Client: My target is a nuclear pore complex subunit from Cytophagales, possibly just one domain: MLDLNILPSQRTPLIDYKLENNKITISGRSIPENAIDFFNPLFKWADSFCSDPNRNKLSIDINLDYFNTSSSKCLIEFFRKMERCSKKGKEVIVNWIYDSQDESMYETGEDFMQIINLPFNMKSI

My starting nanobody is: QVQLVESGGGLVQAGDSLTLSCAASGRTFSKNNMGWFRQHPGKEREFVASILKIGDLTYYADSVKGRFTISRDDVKNMVYLQMNSLKPEDTAVYYCAAIRRHANPRSPSAVDYWGQGTQVTVSS

Structure prediction before any mutation:
């Protein structure tokens, strides 16, 4: 069963997969005490998605207002899993959503766009 | 007044290890990726290693992979280059570099600021 819904907290983001939209949303603030433990369900979900022959499209919405270095490493690992998924023929796109006044998050999105080999859209709000 | 200050160079024998250090301002760390380049006598500066701000992602020249390790300490605003299994062909002036974000982290043309350089000499 391909399912993922993690409710947000003061230190951890929402992570939610919407089957009907082919969309996973990661939003809020990410400063978990143990980033690997927090993101592990997302990694397992990614492996399941990539192996599922009936799932061929995914849109990834990143809408974070802050995240720490350990979270950024976990996001890179997630994106690397999605790159491998895309090489197997699945259509995967990334939407980096940021506050138009948040220069730091804009520049961080540009950092990811430079290193991630997926269609990567910068979207200000 | 942004300054990059290298230290740790010197004369060593083939097979030895050496650690280079680079002190930078906090503003340089917040605005730049960091790296090391080197210049052999009579040659142009060549890329050695870089470390990105995002995820501490690292890049290495093929000639140093597996022997050199770049790291950063954001609290102390330091960048380090651990050089193991040194060879005579590693002899060069090593430069700390502040690399423009969102530019090619392997390119000397992407460097905003250079250090003064520190000599590393590896004898056989």
């Amino acid at each position: 069963m391909l399912d993922l819904n993690i409710l947000p907290s003061q230190r951890t983001p929402l992570i939610d997969y919407k089957l009907e939209n082919n969309k996973i949303t990661i939003s809020g603030r990410s400063i978990p005490e143990n980033a690997i433990d927090f993101f592990n369900p997302l990694f397992k979900w990614a492996d399941s998605f990539c192996s599922d022959p009936n799932r061929n499209k995914l849109s990834i919405d990143i809408n974070l207002d802050y995240f720490n270095t350990s979270s950024s490493k976990c996001l890179i690992e997630f994106f690397r899993k999605m790159e491998r998924c895309s090489k197997k023929g699945k259509e995967v796109i990334v939407n980096w959503i940021y506050d138009s006044q948040d220069e730091s998050m804009y520049e961080t999105g540009e950092d990811f766009m430079q290193i991630i080999n997926l269609p990567f859209n910068m979207k200000s709000i | 007044q942004v300054q990059l200050v290298e230290s740790g160079g010197g004369l060593v024998q083939a097979g030895d290890s050496l650690t280079l250090s680079c002190a930078a301002s906090g503003r340089t760390f917040s605005k730049n990726n960091m790296g090391w380049f080197r210049q052999h006598p009579g040659k142009e500066r060549e890329f050695v290693a870089s470390i990105l701000k995002i995820g501490d992602l690292t890049y290495y020249a093929d000639s140093v992979k597996g022997r050199f390790t770049i790291s950063r300490d954001d609290v102390k605003n330091m960048v380090y280059l651990q050089m193991n299994s040194l060879k005579p062909e590693d002899t060069a002036v090593y430069y700390c570099a502040a690399i423009r974000r969102h530019a090619n982290p392997r390119s000397p043309s992407a460097v905003d600021y250079w250090g003064q350089g520190t000599q590393v000499t590896v004898s056989s």

Where do they meet?

Consultant: On a helical patch of the target. All structures and outcomes here are computed predictions, with no bench measurement behind them. Numbering runs sequentially along each chain.

In the binder's CDR3 loop, R101 forms salt bridges with target E107 and D111. Binder H102 rests against E107, E110 and D111, hydrogen bonding to D111 and the backbone of E107, while the backbone of binder A103 bonds to target Q114. In CDR2, I54 lies against target D111 and F112, and L57 against target I115.

Client: Call the best design so far the reference. Does the variant with binder swaps G55→D and Y59→P hold the target more tightly?

Consultant: Seemingly not; its predicted grip loosens greatly. Binder G55 grazes target S72, K73 and I76, and binder Y59 grazes I115. The variant has no reliable placement. Aspartate may crowd the helix, or proline may distort the binder's backbone, but this round cannot separate them.

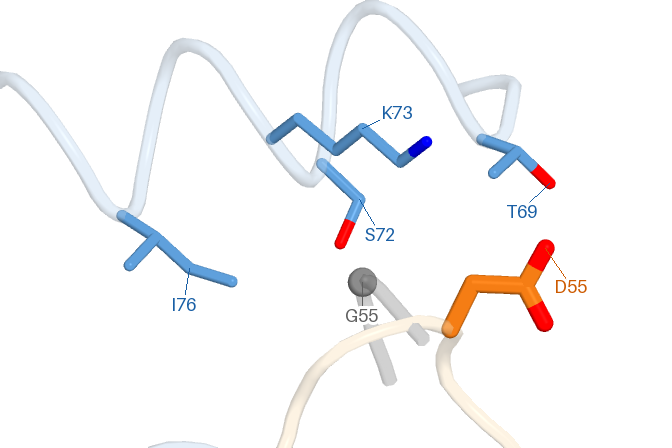
G55→D, with the old residue gray, the new one orange and target T69, S72, K73 and I76 blue. Here and below, any dashes link polar atoms that lie close in one sampled model; only those that persist from model to model count as bonds in the text.

Client: Is L52→M with R101→A bad news for binding?

Consultant: Yes, predicted binding suffers badly. Binder L52 only brushes target I115, whereas R101 pairs with acidic E107 and D111. No convincing complex emerges. Losing the positive charge is a plausible cause, though methionine may contribute.

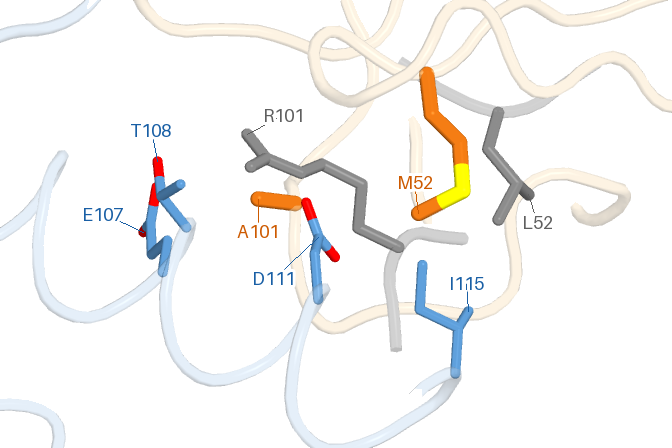
R101→A and L52→M beside target E107, T108, D111 and I115.

Client: Does L57→F with H102→F outperform the reference?

Consultant: No, it is predicted to underperform severely, with no dependable pose. Phenylalanine lacks the polar atoms that binder H102 uses to bond with target E107 and D111, and at position 57 it adds bulk near target I115. Either could matter.

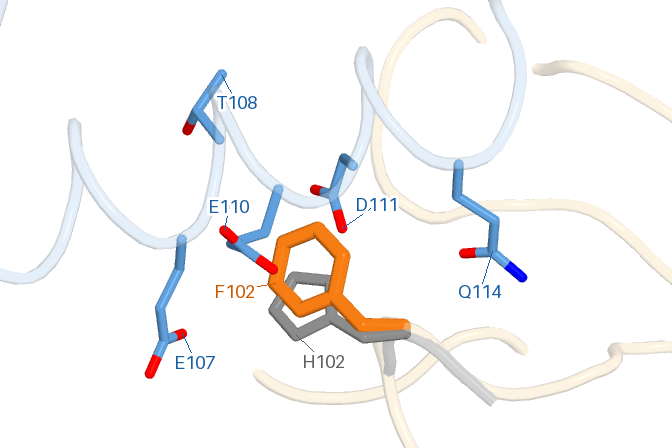
H102→F, laid onto the earlier design's pose, with target E107, T108, E110, D111 and Q114.

Client: Does L57→F alone tighten the hold?

Consultant: Seemingly not; the modelled hold is far weaker. Leucine sits against target I115, while the phenylalanine variant cannot be placed with confidence. The rigid ring may fit poorly. This swap does harm by itself, so the effect of H102→F remains unknown.

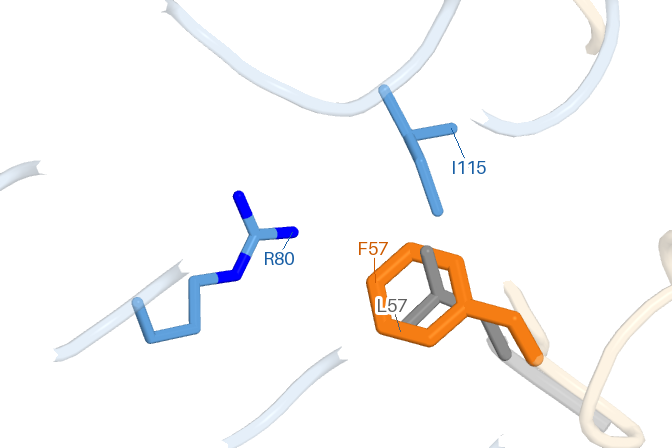
L57→F near target R80 and I115.

Client: Real talk, is H102→G with A103→Y bad news?

Consultant: No, good news: predicted binding rises, and this becomes the reference. Binder G102 gives up histidine's contacts and hydrogen bonds to target D111 through its backbone. Binder Y103 merely skims Q114, losing alanine's backbone bond.

Elsewhere, binder K31 gains a salt bridge to target E103, and binder N33 a hydrogen bond to D111. Binder I54 takes over from L57 in packing against I115. Removing histidine may let the loops settle differently, but neither swap earns the credit alone here.

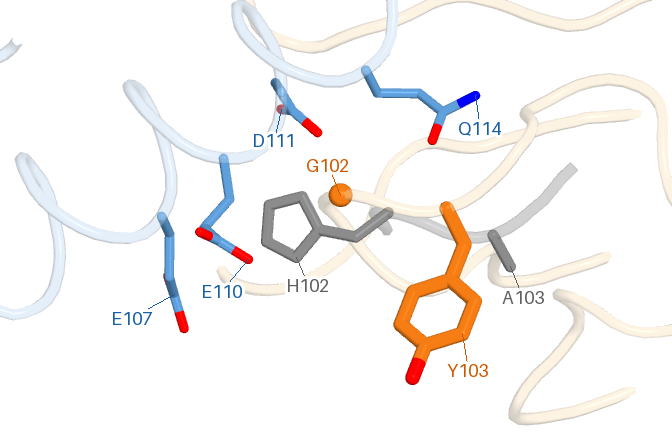
H102→G and A103→Y with target E107, E110, D111 and Q114.

Client: Does R101→N outperform this new reference?

Consultant: No, it underperforms in the prediction. Asparagine still lies against target E107 and D111, but the salt bridge to D111 becomes a hydrogen bond. That suggests the acidic patch values charge beyond polar contact.

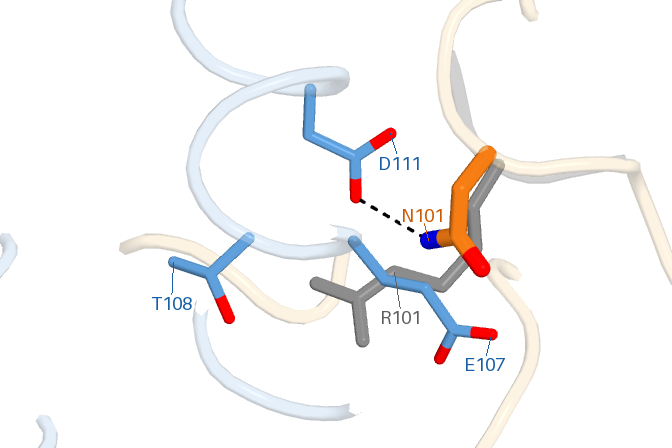
R101→N facing target E107, T108 and D111.

Client: Does K31→L with R101→E grip more tightly?

Consultant: Seemingly not; the computed grip loosens sharply, leaving no credible pose. In the reference, binder K31 forms salt bridges with target E103 and E107, and binder R101 with D111. Leucine removes one positive charge and glutamate reverses the other, probably a poor match for this acidic surface.

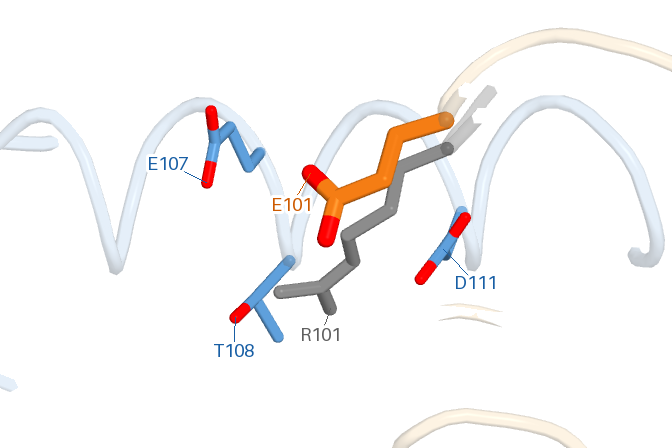
R101→E, overlaid on the earlier design's pose, with target E107, T108 and D111.

Client: Is I54→F bad news for binding?

Consultant: Yes, expected binding suffers greatly. Binder I54 nestles against target D111, F112 and I115, and with phenylalanine the placement becomes uncertain. Both residues are hydrophobic, so size or shape is the likely problem.

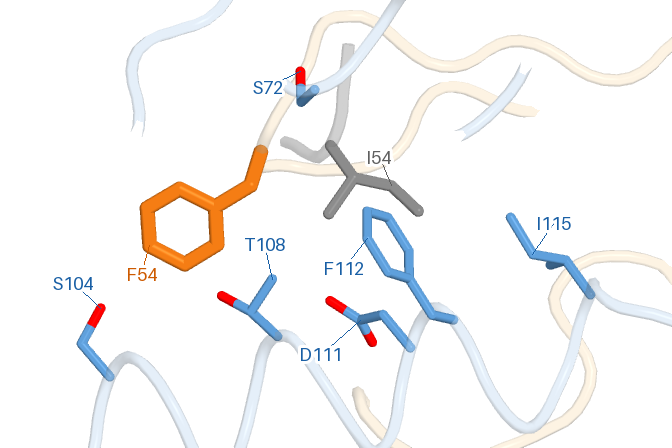
I54→F among target S72, S104, T108, D111, F112 and I115.

Client: Does L57→I beat the reference?

Consultant: No, it is predicted to fall far short. Binder L57 only grazes target I115 here, yet the variant finds no trustworthy pose. So faint a contact does not explain the loss, although branching nearer the backbone might alter the loop.

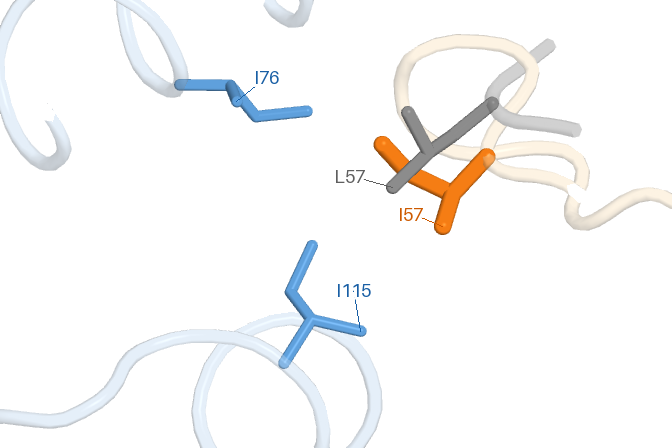
L57→I beside target I76 and I115.

Client: Does G55→W with R101→L hold on more tightly?

Consultant: Seemingly not; its predicted hold is much looser, with no settled arrangement. Binder G55 skims target T69, S72, K73 and I76, where tryptophan may lack room. Leucine also cannot keep R101's salt bridge to target D111, so the blame stays unassigned.

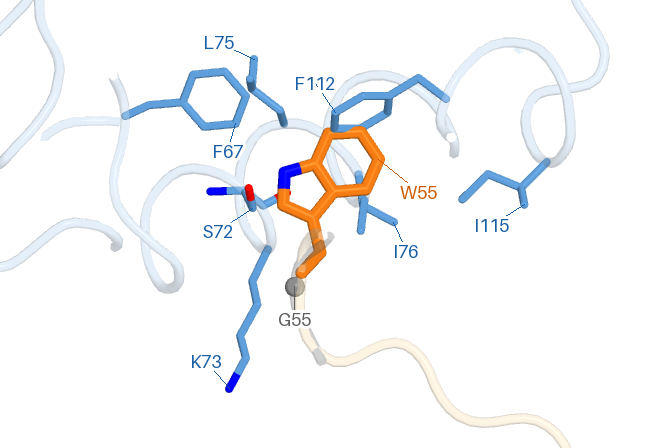
G55→W, laid onto the earlier design's pose, with target residues including S72, K73, I76 and F112.

Client: Is I54→L with G102→R bad news?

Consultant: Yes, modelled binding suffers heavily. Binder L54 keeps isoleucine's partners and adds target I76. Binder R102 forms salt bridges with E110 and D111, and R101 gains one with E107. However, target D111 loses its hydrogen bond from binder N33 and its packing with R101. Perhaps the fit around D111 matters more than extra charge pairs, though the swaps are not separated.

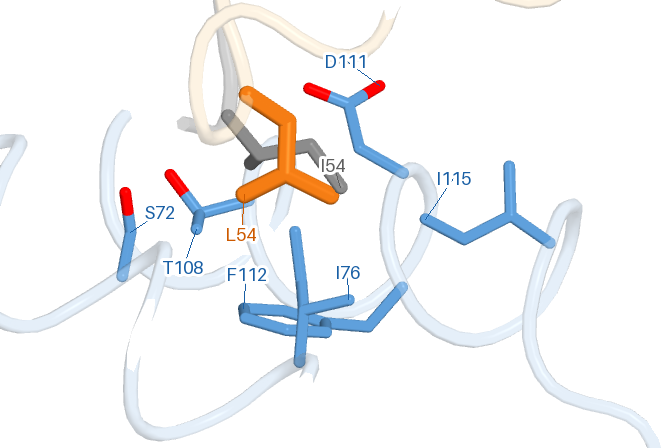
I54→L among target S72, I76, T108, D111, F112 and I115.

Client: Does R101→H with G102→H outperform the reference?

Consultant: No, its computed binding is far poorer, and its position is unresolved. The reference holds target D111 with R101's salt bridge and G102's backbone. Histidine is shorter than arginine and mostly neutral, yet much bulkier than glycine, so either swap could upset that arrangement.

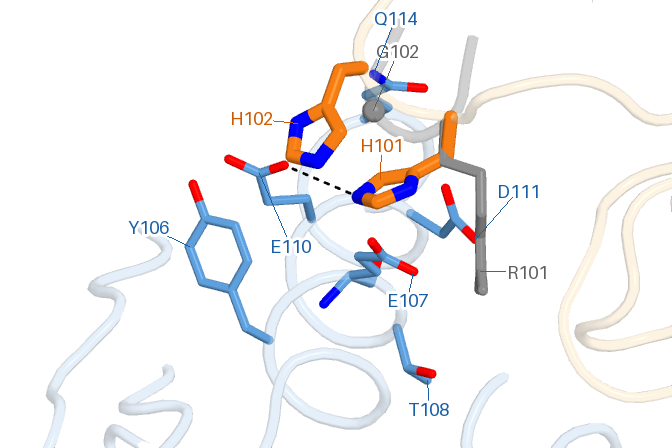
R101→H and G102→H with target Y106, E107, T108, E110, D111 and Q114.

Client: Does G102→A give a tighter grip?

Consultant: Seemingly not; the predicted grip weakens drastically. Glycine's backbone bonds to target D111, whereas the alanine variant has no reliable pose. Since only a methyl group is added, the loop may depend on a close approach or backbone angles that suit glycine.

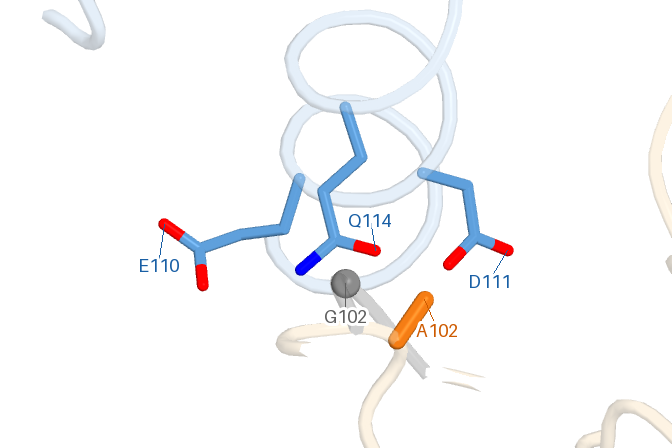
G102→A near target E110, D111 and Q114.

Client: Is Y103→G bad news for binding?

Consultant: No, very good news: predicted binding rises greatly, and this variant becomes the reference. Tyrosine and glycine both just brush target Q114, so the contacts do not explain the gain. Less bulk or a freer backbone may help CDR3 settle.

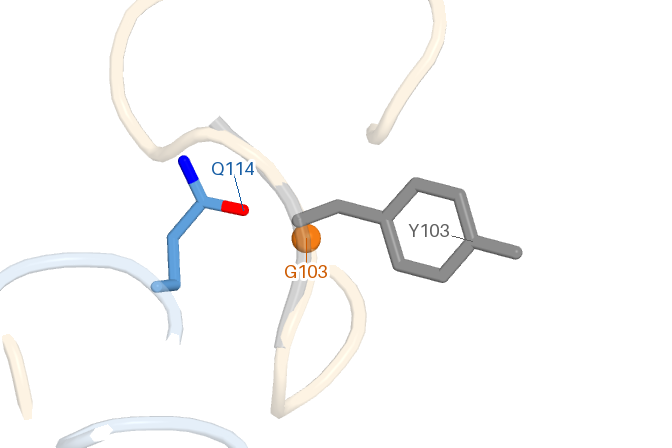
Y103→G beside target Q114.

Client: Does N33→Q outperform that reference?

Consultant: No, it is predicted to underperform by a wide margin. Binder N33, in CDR1, hydrogen bonds to target D111, while glutamine hardly meets it. Binder G102's backbone bond shifts from D111 to Q114, and R101 loses a hydrogen bond to target T108. The same amide on a longer stalk seems to disturb the whole network.

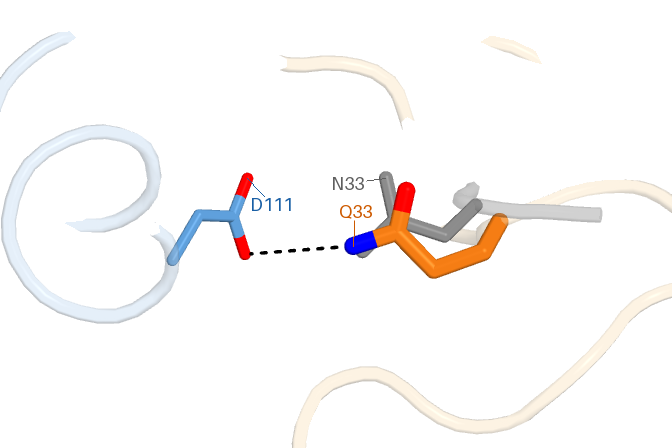
N33→Q facing target D111.

Client: Does L57→V with P105→L hold the target more tightly?

Consultant: Seemingly not; the computed hold slackens greatly. Binder V57 keeps leucine's contact with target I76 and adds I115. Binder L105 packs against Q114 and bonds to it through the backbone, where proline only grazes it. Binder L52 gains packing with D111 and I115, and binder D56 a salt bridge with K73.

Against that, binder I54 loses its packing with I115, and R101 with D111. The new contacts may come at the expense of the central fit, though neither swap is isolated.

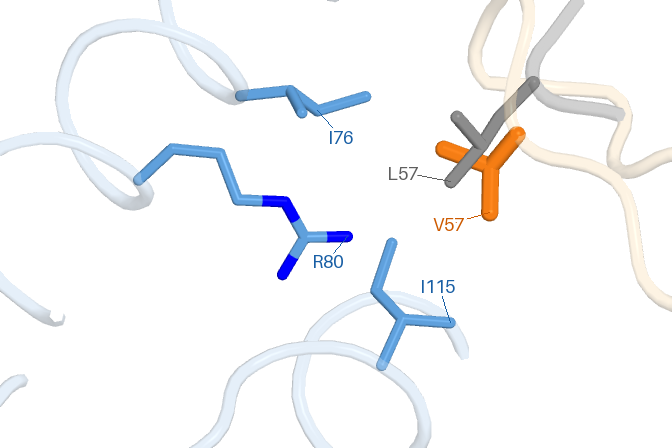
L57→V with target I76, R80 and I115.

Client: Is G102→H by itself bad news?

Consultant: Yes, predicted binding suffers severely. Histidine lies against target E110 and D111 and hydrogen bonds to D111 and E107's backbone. The backbones of binder H102 and G103 bond to Q114, and binder L57 picks up I115.

But glycine's backbone bond to D111 goes, along with binder N33's bond to D111, R101's to T108 and I54's packing against I115. Histidine apparently displaces a better arrangement, which supports a role for H102→G in the earlier gain.

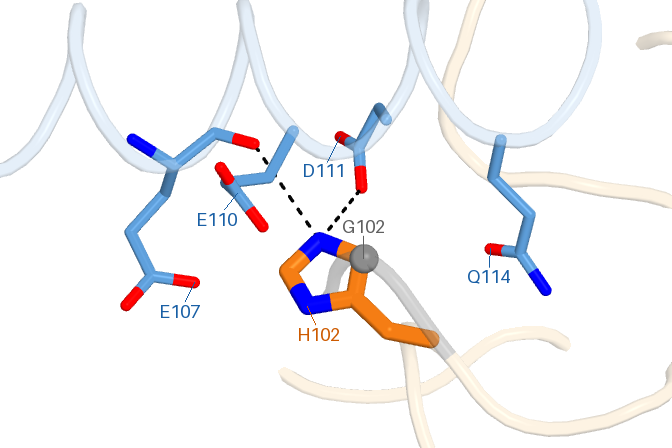
G102→H with target E107, E110, D111 and Q114.

Client: Which design comes out best overall?

Consultant: The one carrying H102→G and A103→G relative to the start, the latter by way of tyrosine. It is predicted to bind far better than the starting nanobody.

Its sequence is: QVQLVESGGGLVQAGDSLTLSCAASGRTFSKNNMGWFRQHPGKEREFVASILKIGDLTYYADSVKGRFTISRDDVKNMVYLQMNSLKPEDTAVYYCAAIRRGGNPRSPSAVDYWGQGTQVTVSS

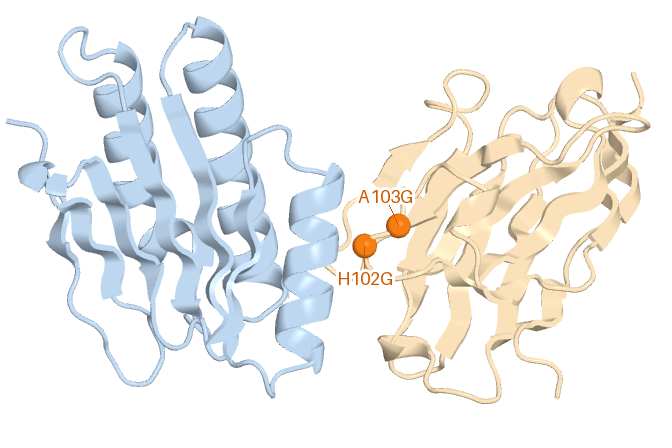
The whole final complex, with the target pale blue, the binder pale orange and the changed positions, H102→G and A103→G, as orange spheres.

Client: What does this target want from a binder?

Consultant: The predictions favor a polar network centred on target D111, in an interface modelled with confidence. Binder N33 hydrogen bonds to it, G102 reaches it through the backbone, and R101 supplies a salt bridge while resting against target E107 and bonding to T108. That argues for a short amide at 33, arginine at 101 and glycine at both 102 and 103.

Alongside, they favor precisely shaped aliphatic side chains in CDR2: I54 against target D111, F112 and I115, and L57 against I76. Between them, binder G55 bonds through its backbone to target S72. Keeping glycine there is prudent, although its replacements appear only with other swaps.

The predictions discourage phenylalanine at binder positions 54 or 57, isoleucine at 57, a longer amide at 33, loss of charge at 101 and side chains at 102. Be wary of added contacts that disturb the network around target D111, because such variants can look well connected and still have much weaker predicted binding.